The target was a DKNYY domain-containing protein from Bacteroidales.

Target sequence: FTLLGRGYAKDNFRVFYKGQKIDGATASSFTLLGRGYAKDNFRVFYKGMKIENAASSSFVVLDNGYAKDTFNTYYKGRKI

Starting antibody Fv, with heavy (HC) and light (LC) chains each numbered sequentially: VH: EVQLLESGGGLVQPGGSLRLTCATSGFTFSDAYMSWVRQAPGKGLEWVSSYDVDDDKAYYADSVKGRFTISRDNSKSTLSLHMNSLRAEDSALYFCAKIDETSERLGSFSSWGQGTLVTVSS VL: DIQMTQSPSTLSASVGDRVTITCRASQSVYYYLAWYQQKPGKAPKLLIYTVSKLESGVPSRFSGSGSGTEFTLTISSLQPDDFATYYCQHGLDFPATFGQGTKVEIK

Predicted structure:
């Protein structure tokens, strides 16, 4: 069991946000992105909730709490 | 350009109080993670307090918890540190700093002020 | 809390020397590791972020490496401007602790 910081933790198989398991997260590739965002190789999460249709490979958190991938811009986990 | 300017330092007696202020510009203050970091004379850097805007929660080093309060005025883009029950070991240069929470620089102190000196002496 | 330990605490070196400073974390901080340079009377300056990335304007003689719990700052050929104190810092969570510092001084 490893604390990742910013409310995230994992073991070898599972990822948690503030004690709640994140269904579908891949522990081996899970990493923090900042501002409550995290990702694995396939999915992006905000405060433990999957962001539908976000492109993990291009997802980055920007200054002032905005985030983007190749196709969309996000604020506080929501596509805008 | 990010600018941080601390003020409010000075000489104060043990048990006294002081309010530090950091004037900021060049970024959207209301969405920024802001911190106070101090350095006693001849010593290393010590994190004092940070404000997490995503959780609206203040965090404090154990050495200051209960005595210091970090606060923000978004309308003036200013960060404050209210210091009570001051002790000799609180004597230090106090820096205002911005934490970079972008994916590229996550968790680094990207911008610093020049510091304001607090001396606690009888 | 994550403790950051630097070694050495003080290092005497001459211009042209290769300088290496190490930083150890009490638990993994992954890649959330930064280095700062501080000169007397000045604020710390971000030097390296995310273990190995140079901040804009930082000379290429500075480099960083490591992962997990052990990290290294290297100055390949020390210059007069590099006599300063260097700090590592983790950005994984709060408290965002610093190493105790390494003073690089002229031999």

All structures and effects on binding described here were computed, and none was measured.

The first step was HC Y33N, in CDR-H1, where the tyrosine rested against target R35. The result was a predicted loss, so the starting design remained the baseline. The variant could not be placed reliably on the target, leaving no new contacts to inspect. An aromatic ring gives arginine a broad surface to lie against, and the short, polar asparagine probably could not replace it.

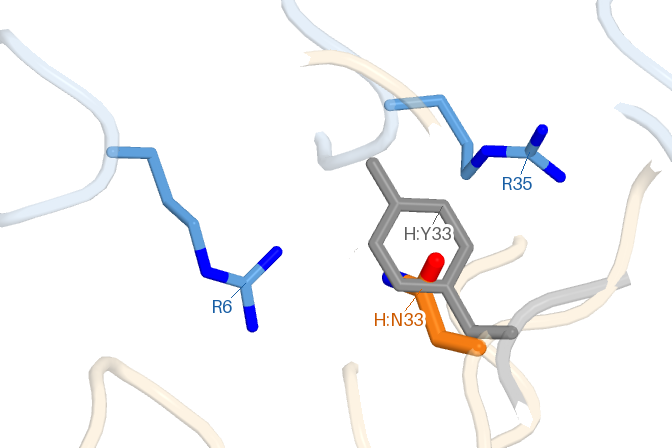
HC Y33N, with the old side chain in gray, the new one in orange, and target R6 and R35 in blue. Only one of the repeated predictions is pictured each time, with dashes for its possible hydrogen bonds; the description keeps to bonds found in a majority of the models.

Next came HC S103V in CDR-H3. The serine paired its backbone with target strand residues L33 and V61, hydrogen bonded to their backbones through its hydroxyl, and touched target L33 and V60. Valine was far inferior by the score and was dropped. Its binding geometry was uncertain, but a likely explanation is that the branched side chain crowded a close backbone pairing while also removing the hydroxyl.

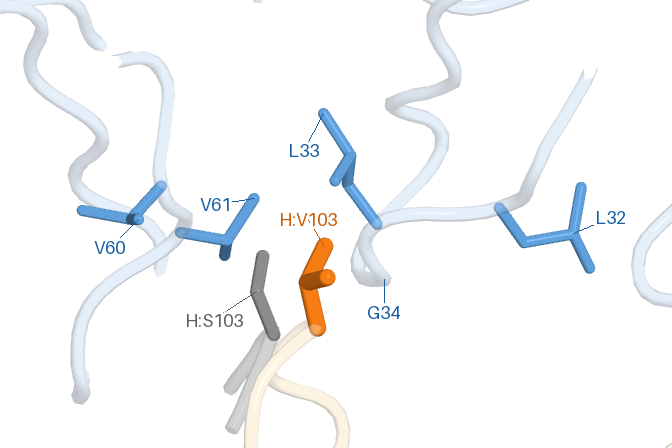
HC S103V, overlaid on the earlier design's pose, with target L32, L33, G34, V60 and V61.

Step three combined two CDR-H3 mutations, HC T102S/L106P. The threonine lay against target L62 and D63, and the leucine covered target L32 and G34. Together they gave a predicted loss, and the baseline stood. No dependable model of the complex emerged. Proline may have removed useful packing or bent the loop, though this step alone could not separate the two mutations.

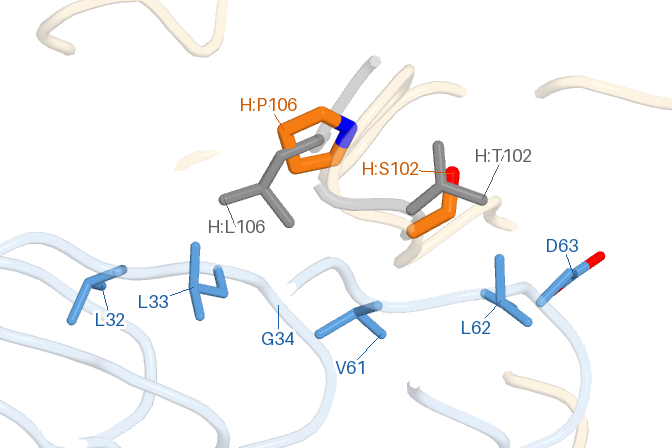
HC T102S/L106P with target L32, L33, G34, V61, L62 and D63.

In HC T28S/E101Q, the CDR-H1 threonine had only grazed target N64, whereas the CDR-H3 glutamate formed a salt bridge with target R6 and leaned on target R35. A large predicted loss followed, and the pair was discarded. The variant's position on the target was unresolved. Removing a negative charge beside two arginines seemed the likelier cause, but neither mutation was tried alone.

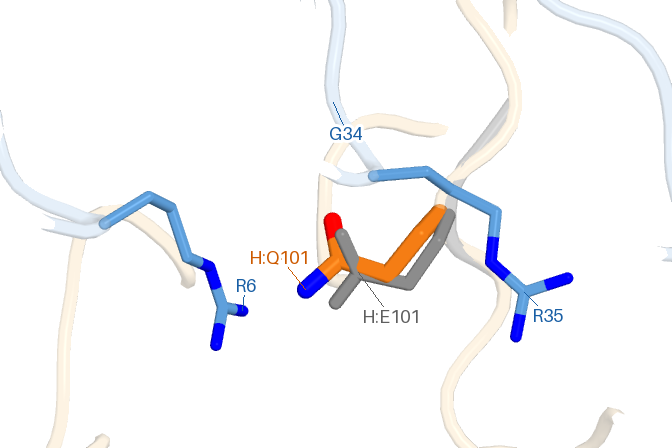
HC E101Q with target R6, G34 and R35.

Step five changed both chains with HC D54E/LC L92P. The aspartate, in CDR-H2, made a salt bridge with target R35 and a backbone hydrogen bond to target K47. The leucine, in CDR-L3, sat on target L4 and G5. This pair was superior by the score and became the baseline.

HC E54 kept the K47 bond and still touched R35, but its salt bridge now went to target K76, and it packed against and hydrogen bonded to target Y46. LC P92 contacted target L32 and bonded through its backbone to target R6. Elsewhere, HC E101 gained contact with target G34, HC D31 lost a hydrogen bond to target Y75, and HC D100 came close to the like-charged target D63. The longer glutamate or a stiffer CDR-L3 could each have contributed.

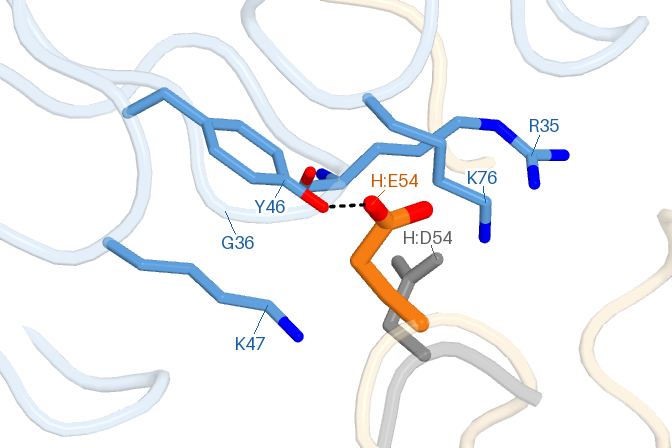
HC D54E with target R35, G36, Y46, K47 and K76.

LC Y30G/D93V followed. In the baseline, the CDR-L1 tyrosine lay against target L4 and K10, while the CDR-L3 aspartate made only marginal contact with target R6. The step produced a predicted gain, and both mutations were carried forward. LC G30 had no persistent contact, and LC V93 settled against target L3. The salt bridge from HC K98 to target D63 disappeared, as did the close approach of HC D100 to that residue. A nonpolar side chain plausibly suited the target leucine, although the glycine's share was unknown.

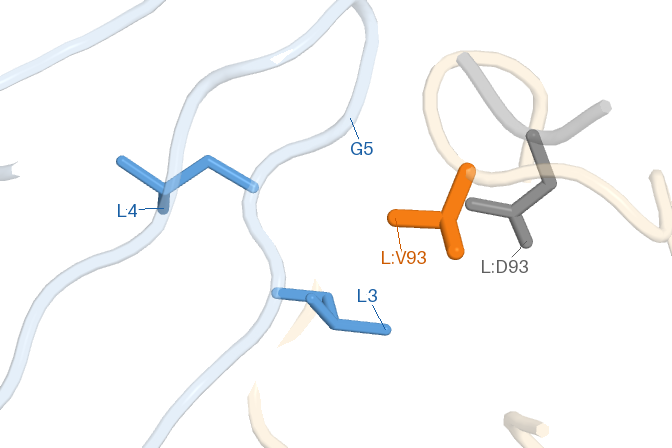
LC D93V with target L3, L4 and G5.

Step seven was LC V29I, at a CDR-L1 position with no lasting contact with the target. Isoleucine proved superior by the score and joined the baseline. It did not engage the target either, so the contacts did not explain the result. An effect on the loop's internal packing was one possibility.

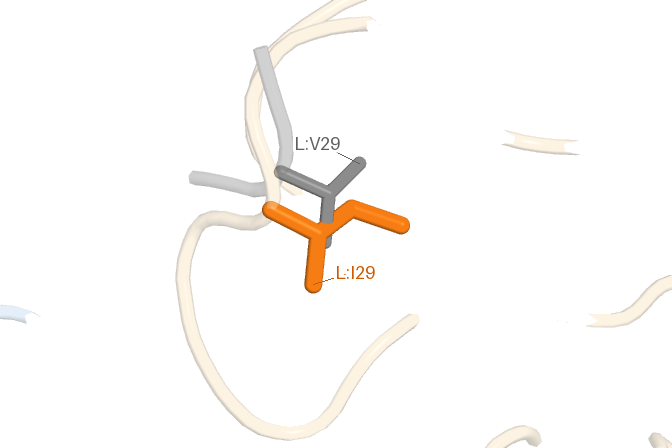
LC V29I, with no target residue near enough to be drawn.

HC S103Y returned to the serine that paired with the backbones of target L33 and V61, its hydroxyl now bonded to V61. The predicted loss was large, and serine stayed. Tyrosine still touched target L33 but made none of those hydrogen bonds. HC T102 also came away from target L62 and D63, and HC Y33 from target R35. The ring apparently could not fit without displacing neighboring parts of the interface.

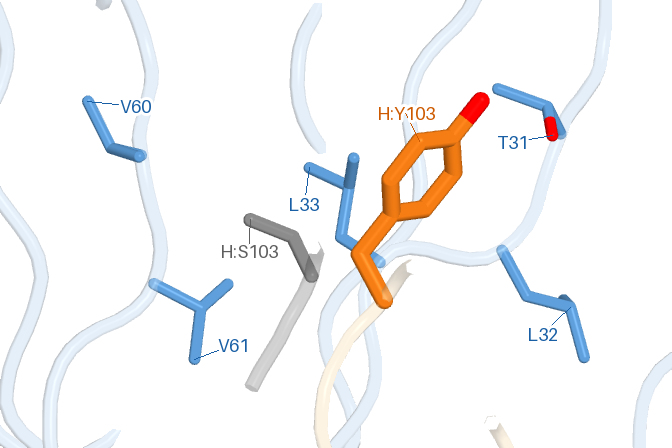
HC S103Y with target T31, L32, L33, V60 and V61.

Step nine, HC E54D, reversed an earlier mutation. The glutamate had been contacting target R35, Y46, K47 and K76. The outcome was essentially level by the score, and the baseline kept glutamate. Aspartate gave up Y46 and K76, held the backbone bond to K47 and restored the salt bridge with R35, which HC D31 now bridged as well. The two acids seemed to offer comparable ways of meeting this basic patch. That pointed toward LC L92P as the source of the predicted gain in step five, though the background had since changed.

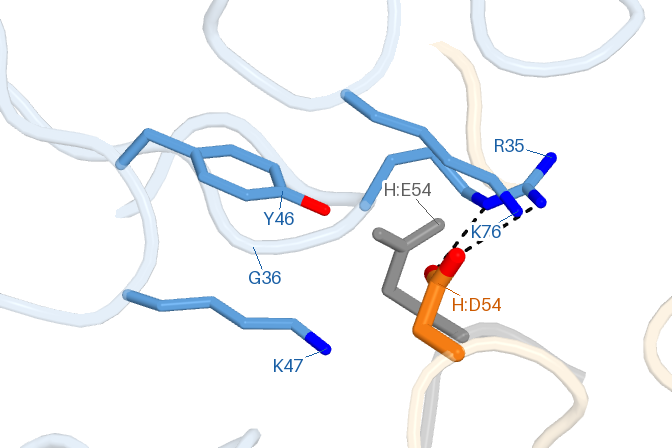
HC E54D with target R35, G36, Y46, K47 and K76.

LC F94Y added a hydroxyl to a CDR-L3 ring that rested on target R6. There was no appreciable predicted change, so phenylalanine was retained. Tyrosine preserved the packing and added a hydrogen bond to R6. That bond may only have repaid the cost of taking both groups away from water.

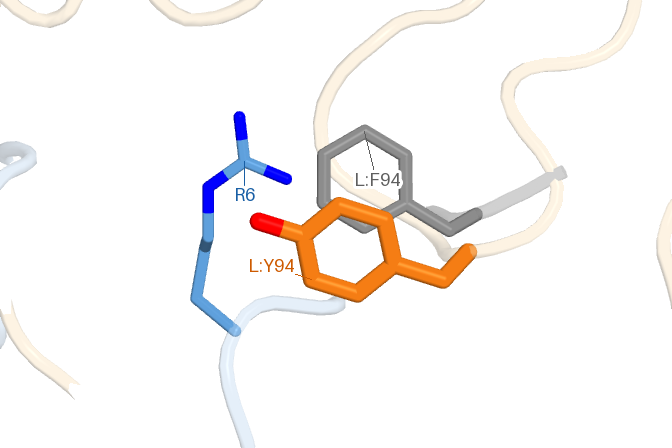
LC F94Y with target R6.

Step eleven tried HC T102S alone, at the position touching target L62 and D63. It brought a predicted gain and was adopted. Serine kept both contacts, while HC D100 now packed against target D63 and HC E101 made a backbone hydrogen bond to it. Losing the methyl group probably let the loop sit closer. In hindsight, HC L106P was the likelier cause of the predicted loss in step three, allowing for the different baseline.

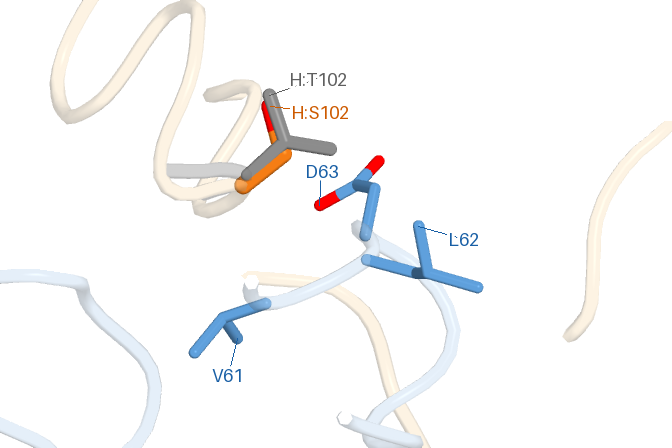
HC T102S with target V61, L62 and D63.

HC D31M replaced a CDR-H1 residue that bonded to target R35 through its backbone. The two designs were about equal by the score, and aspartate remained. Methionine made the same bond, consistent with an interaction that depended little on the side chain.

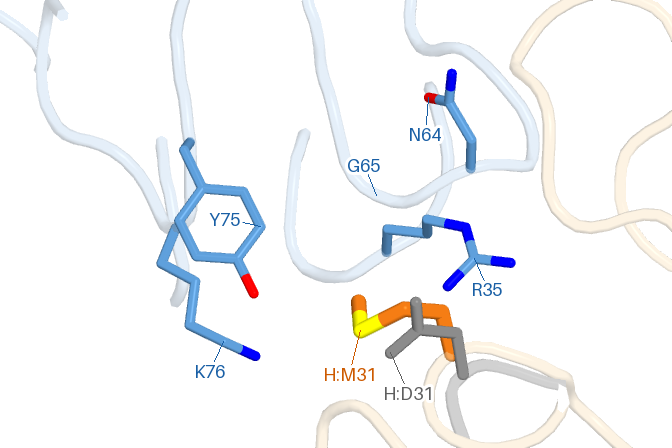
HC D31M with target R35, N64, G65, Y75 and K76.

Step thirteen was LC Y31K/V93D. The CDR-L1 tyrosine only brushed target T31, and the valine lay against target L3. The variant was inferior by the score and was set aside. Lysine likewise brushed T31, while aspartate made just glancing contacts with target L3, G5 and R6. HC D55 gained a salt bridge with target K47 and LC P92 regained contact with target L32, but HC E54 stopped packing against K47. Weaker nonpolar contact at target L3 would fit both this result and step six, although LC position 93 was never changed alone.

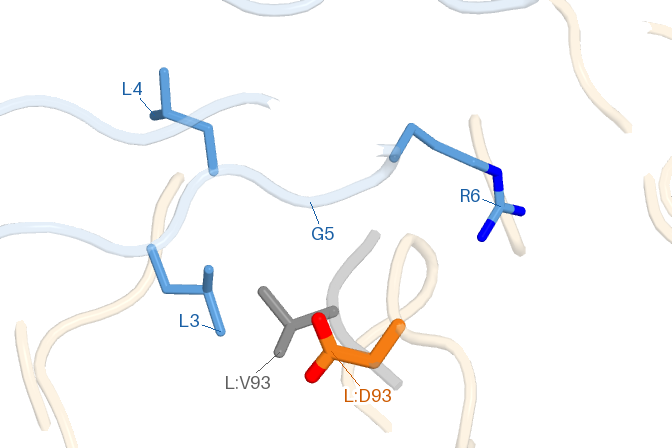
LC V93D with target L3, L4, G5 and R6.

HC S102K put a long, positive side chain where serine had nestled against target L62 and D63. This caused a large predicted loss and was not kept. Lysine formed a salt bridge with D63, but the serine's packing was gone, along with the HC K98 bridge to D63 that had reappeared in the baseline. HC D55 lost its bridge to target K18, and HC E54 its packing against target K47. HC D31 picked up interactions with target R35 and N64 but also approached the like-charged D63. One new ion pair apparently could not compensate for disturbing the loop's close fit.

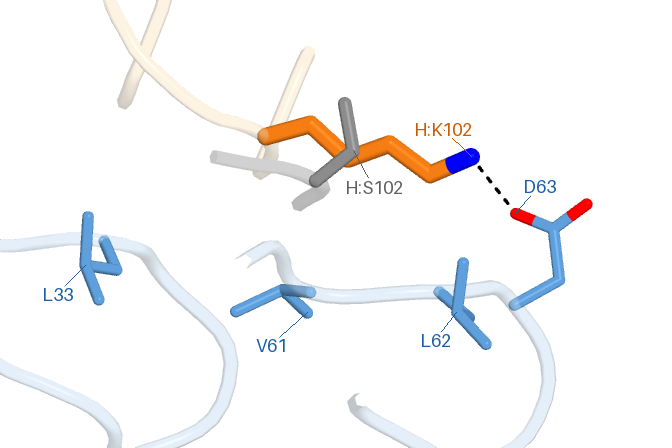
HC S102K with target L33, V61, L62 and D63.

HC S103M placed a flexible, unbranched side chain at the serine paired with target L33 and V61. By the score it was far inferior, leaving the baseline unchanged. Methionine touched L33 without any of the serine's hydrogen bonds. HC Y33 lost contact with target R35, HC E54 its packing against target K47, and HC K98 its bridge to target D63, while HC D31 gained the same contacts as in the previous step. Valine, tyrosine and methionine were all larger than serine, suggesting that this site needed a small residue able to bond to the nearby backbone.

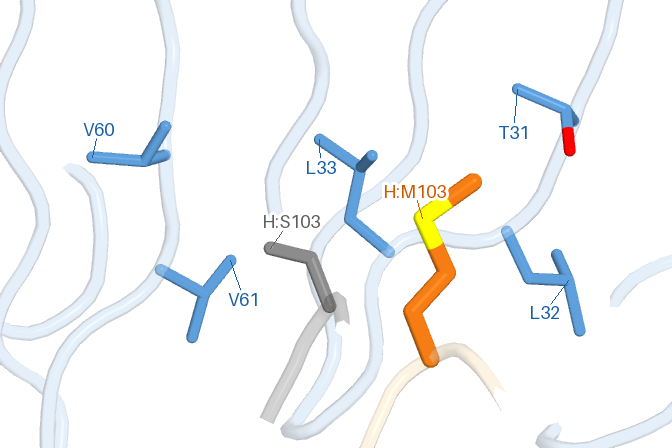
HC S103M with target T31, L32, L33, V60 and V61.

The best design overall carried HC D54E/T102S and LC V29I/Y30G/L92P/D93V. It represented a large predicted gain over the start, and its interface was modelled with confidence.

Final sequence: VH: EVQLLESGGGLVQPGGSLRLTCATSGFTFSDAYMSWVRQAPGKGLEWVSSYDVEDDKAYYADSVKGRFTISRDNSKSTLSLHMNSLRAEDSALYFCAKIDESSERLGSFSSWGQGTLVTVSS VL: DIQMTQSPSTLSASVGDRVTITCRASQSIGYYLAWYQQKPGKAPKLLIYTVSKLESGVPSRFSGSGSGTEFTLTISSLQPDDFATYYCQHGPVFPATFGQGTKVEIK

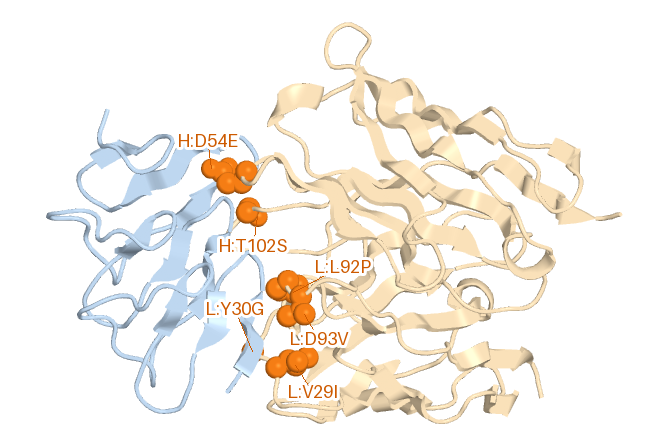
The whole final complex, with the target in pale blue, the binder in pale orange and the side chains that differ from the start as orange spheres.

Against this target, the predictions favored a CDR-H3 lying close to the strands, with serine at HC 103 bonding to target L33 and V61, and a small residue at HC 102 beside target L62 and D63. They also favored an aromatic ring at HC 33 against target R35, and accepted either acid at HC 54 near target R35 and K47. Paired mutations gave less direct support for glutamate at HC 101 beside target R6, leucine at HC 106 over target L32, proline at LC 92 and a nonpolar residue at LC 93 against target L3. Isoleucine was preferred at LC 29 without any stable target contact.

The predictions disfavored extra bulk at HC 102 or 103, and probably also proline at HC 106 or loss of the charge at HC 101. An added hydrogen bond or salt bridge was not enough for a predicted gain, and preserving the close backbone fit of CDR-H3 appeared to matter more.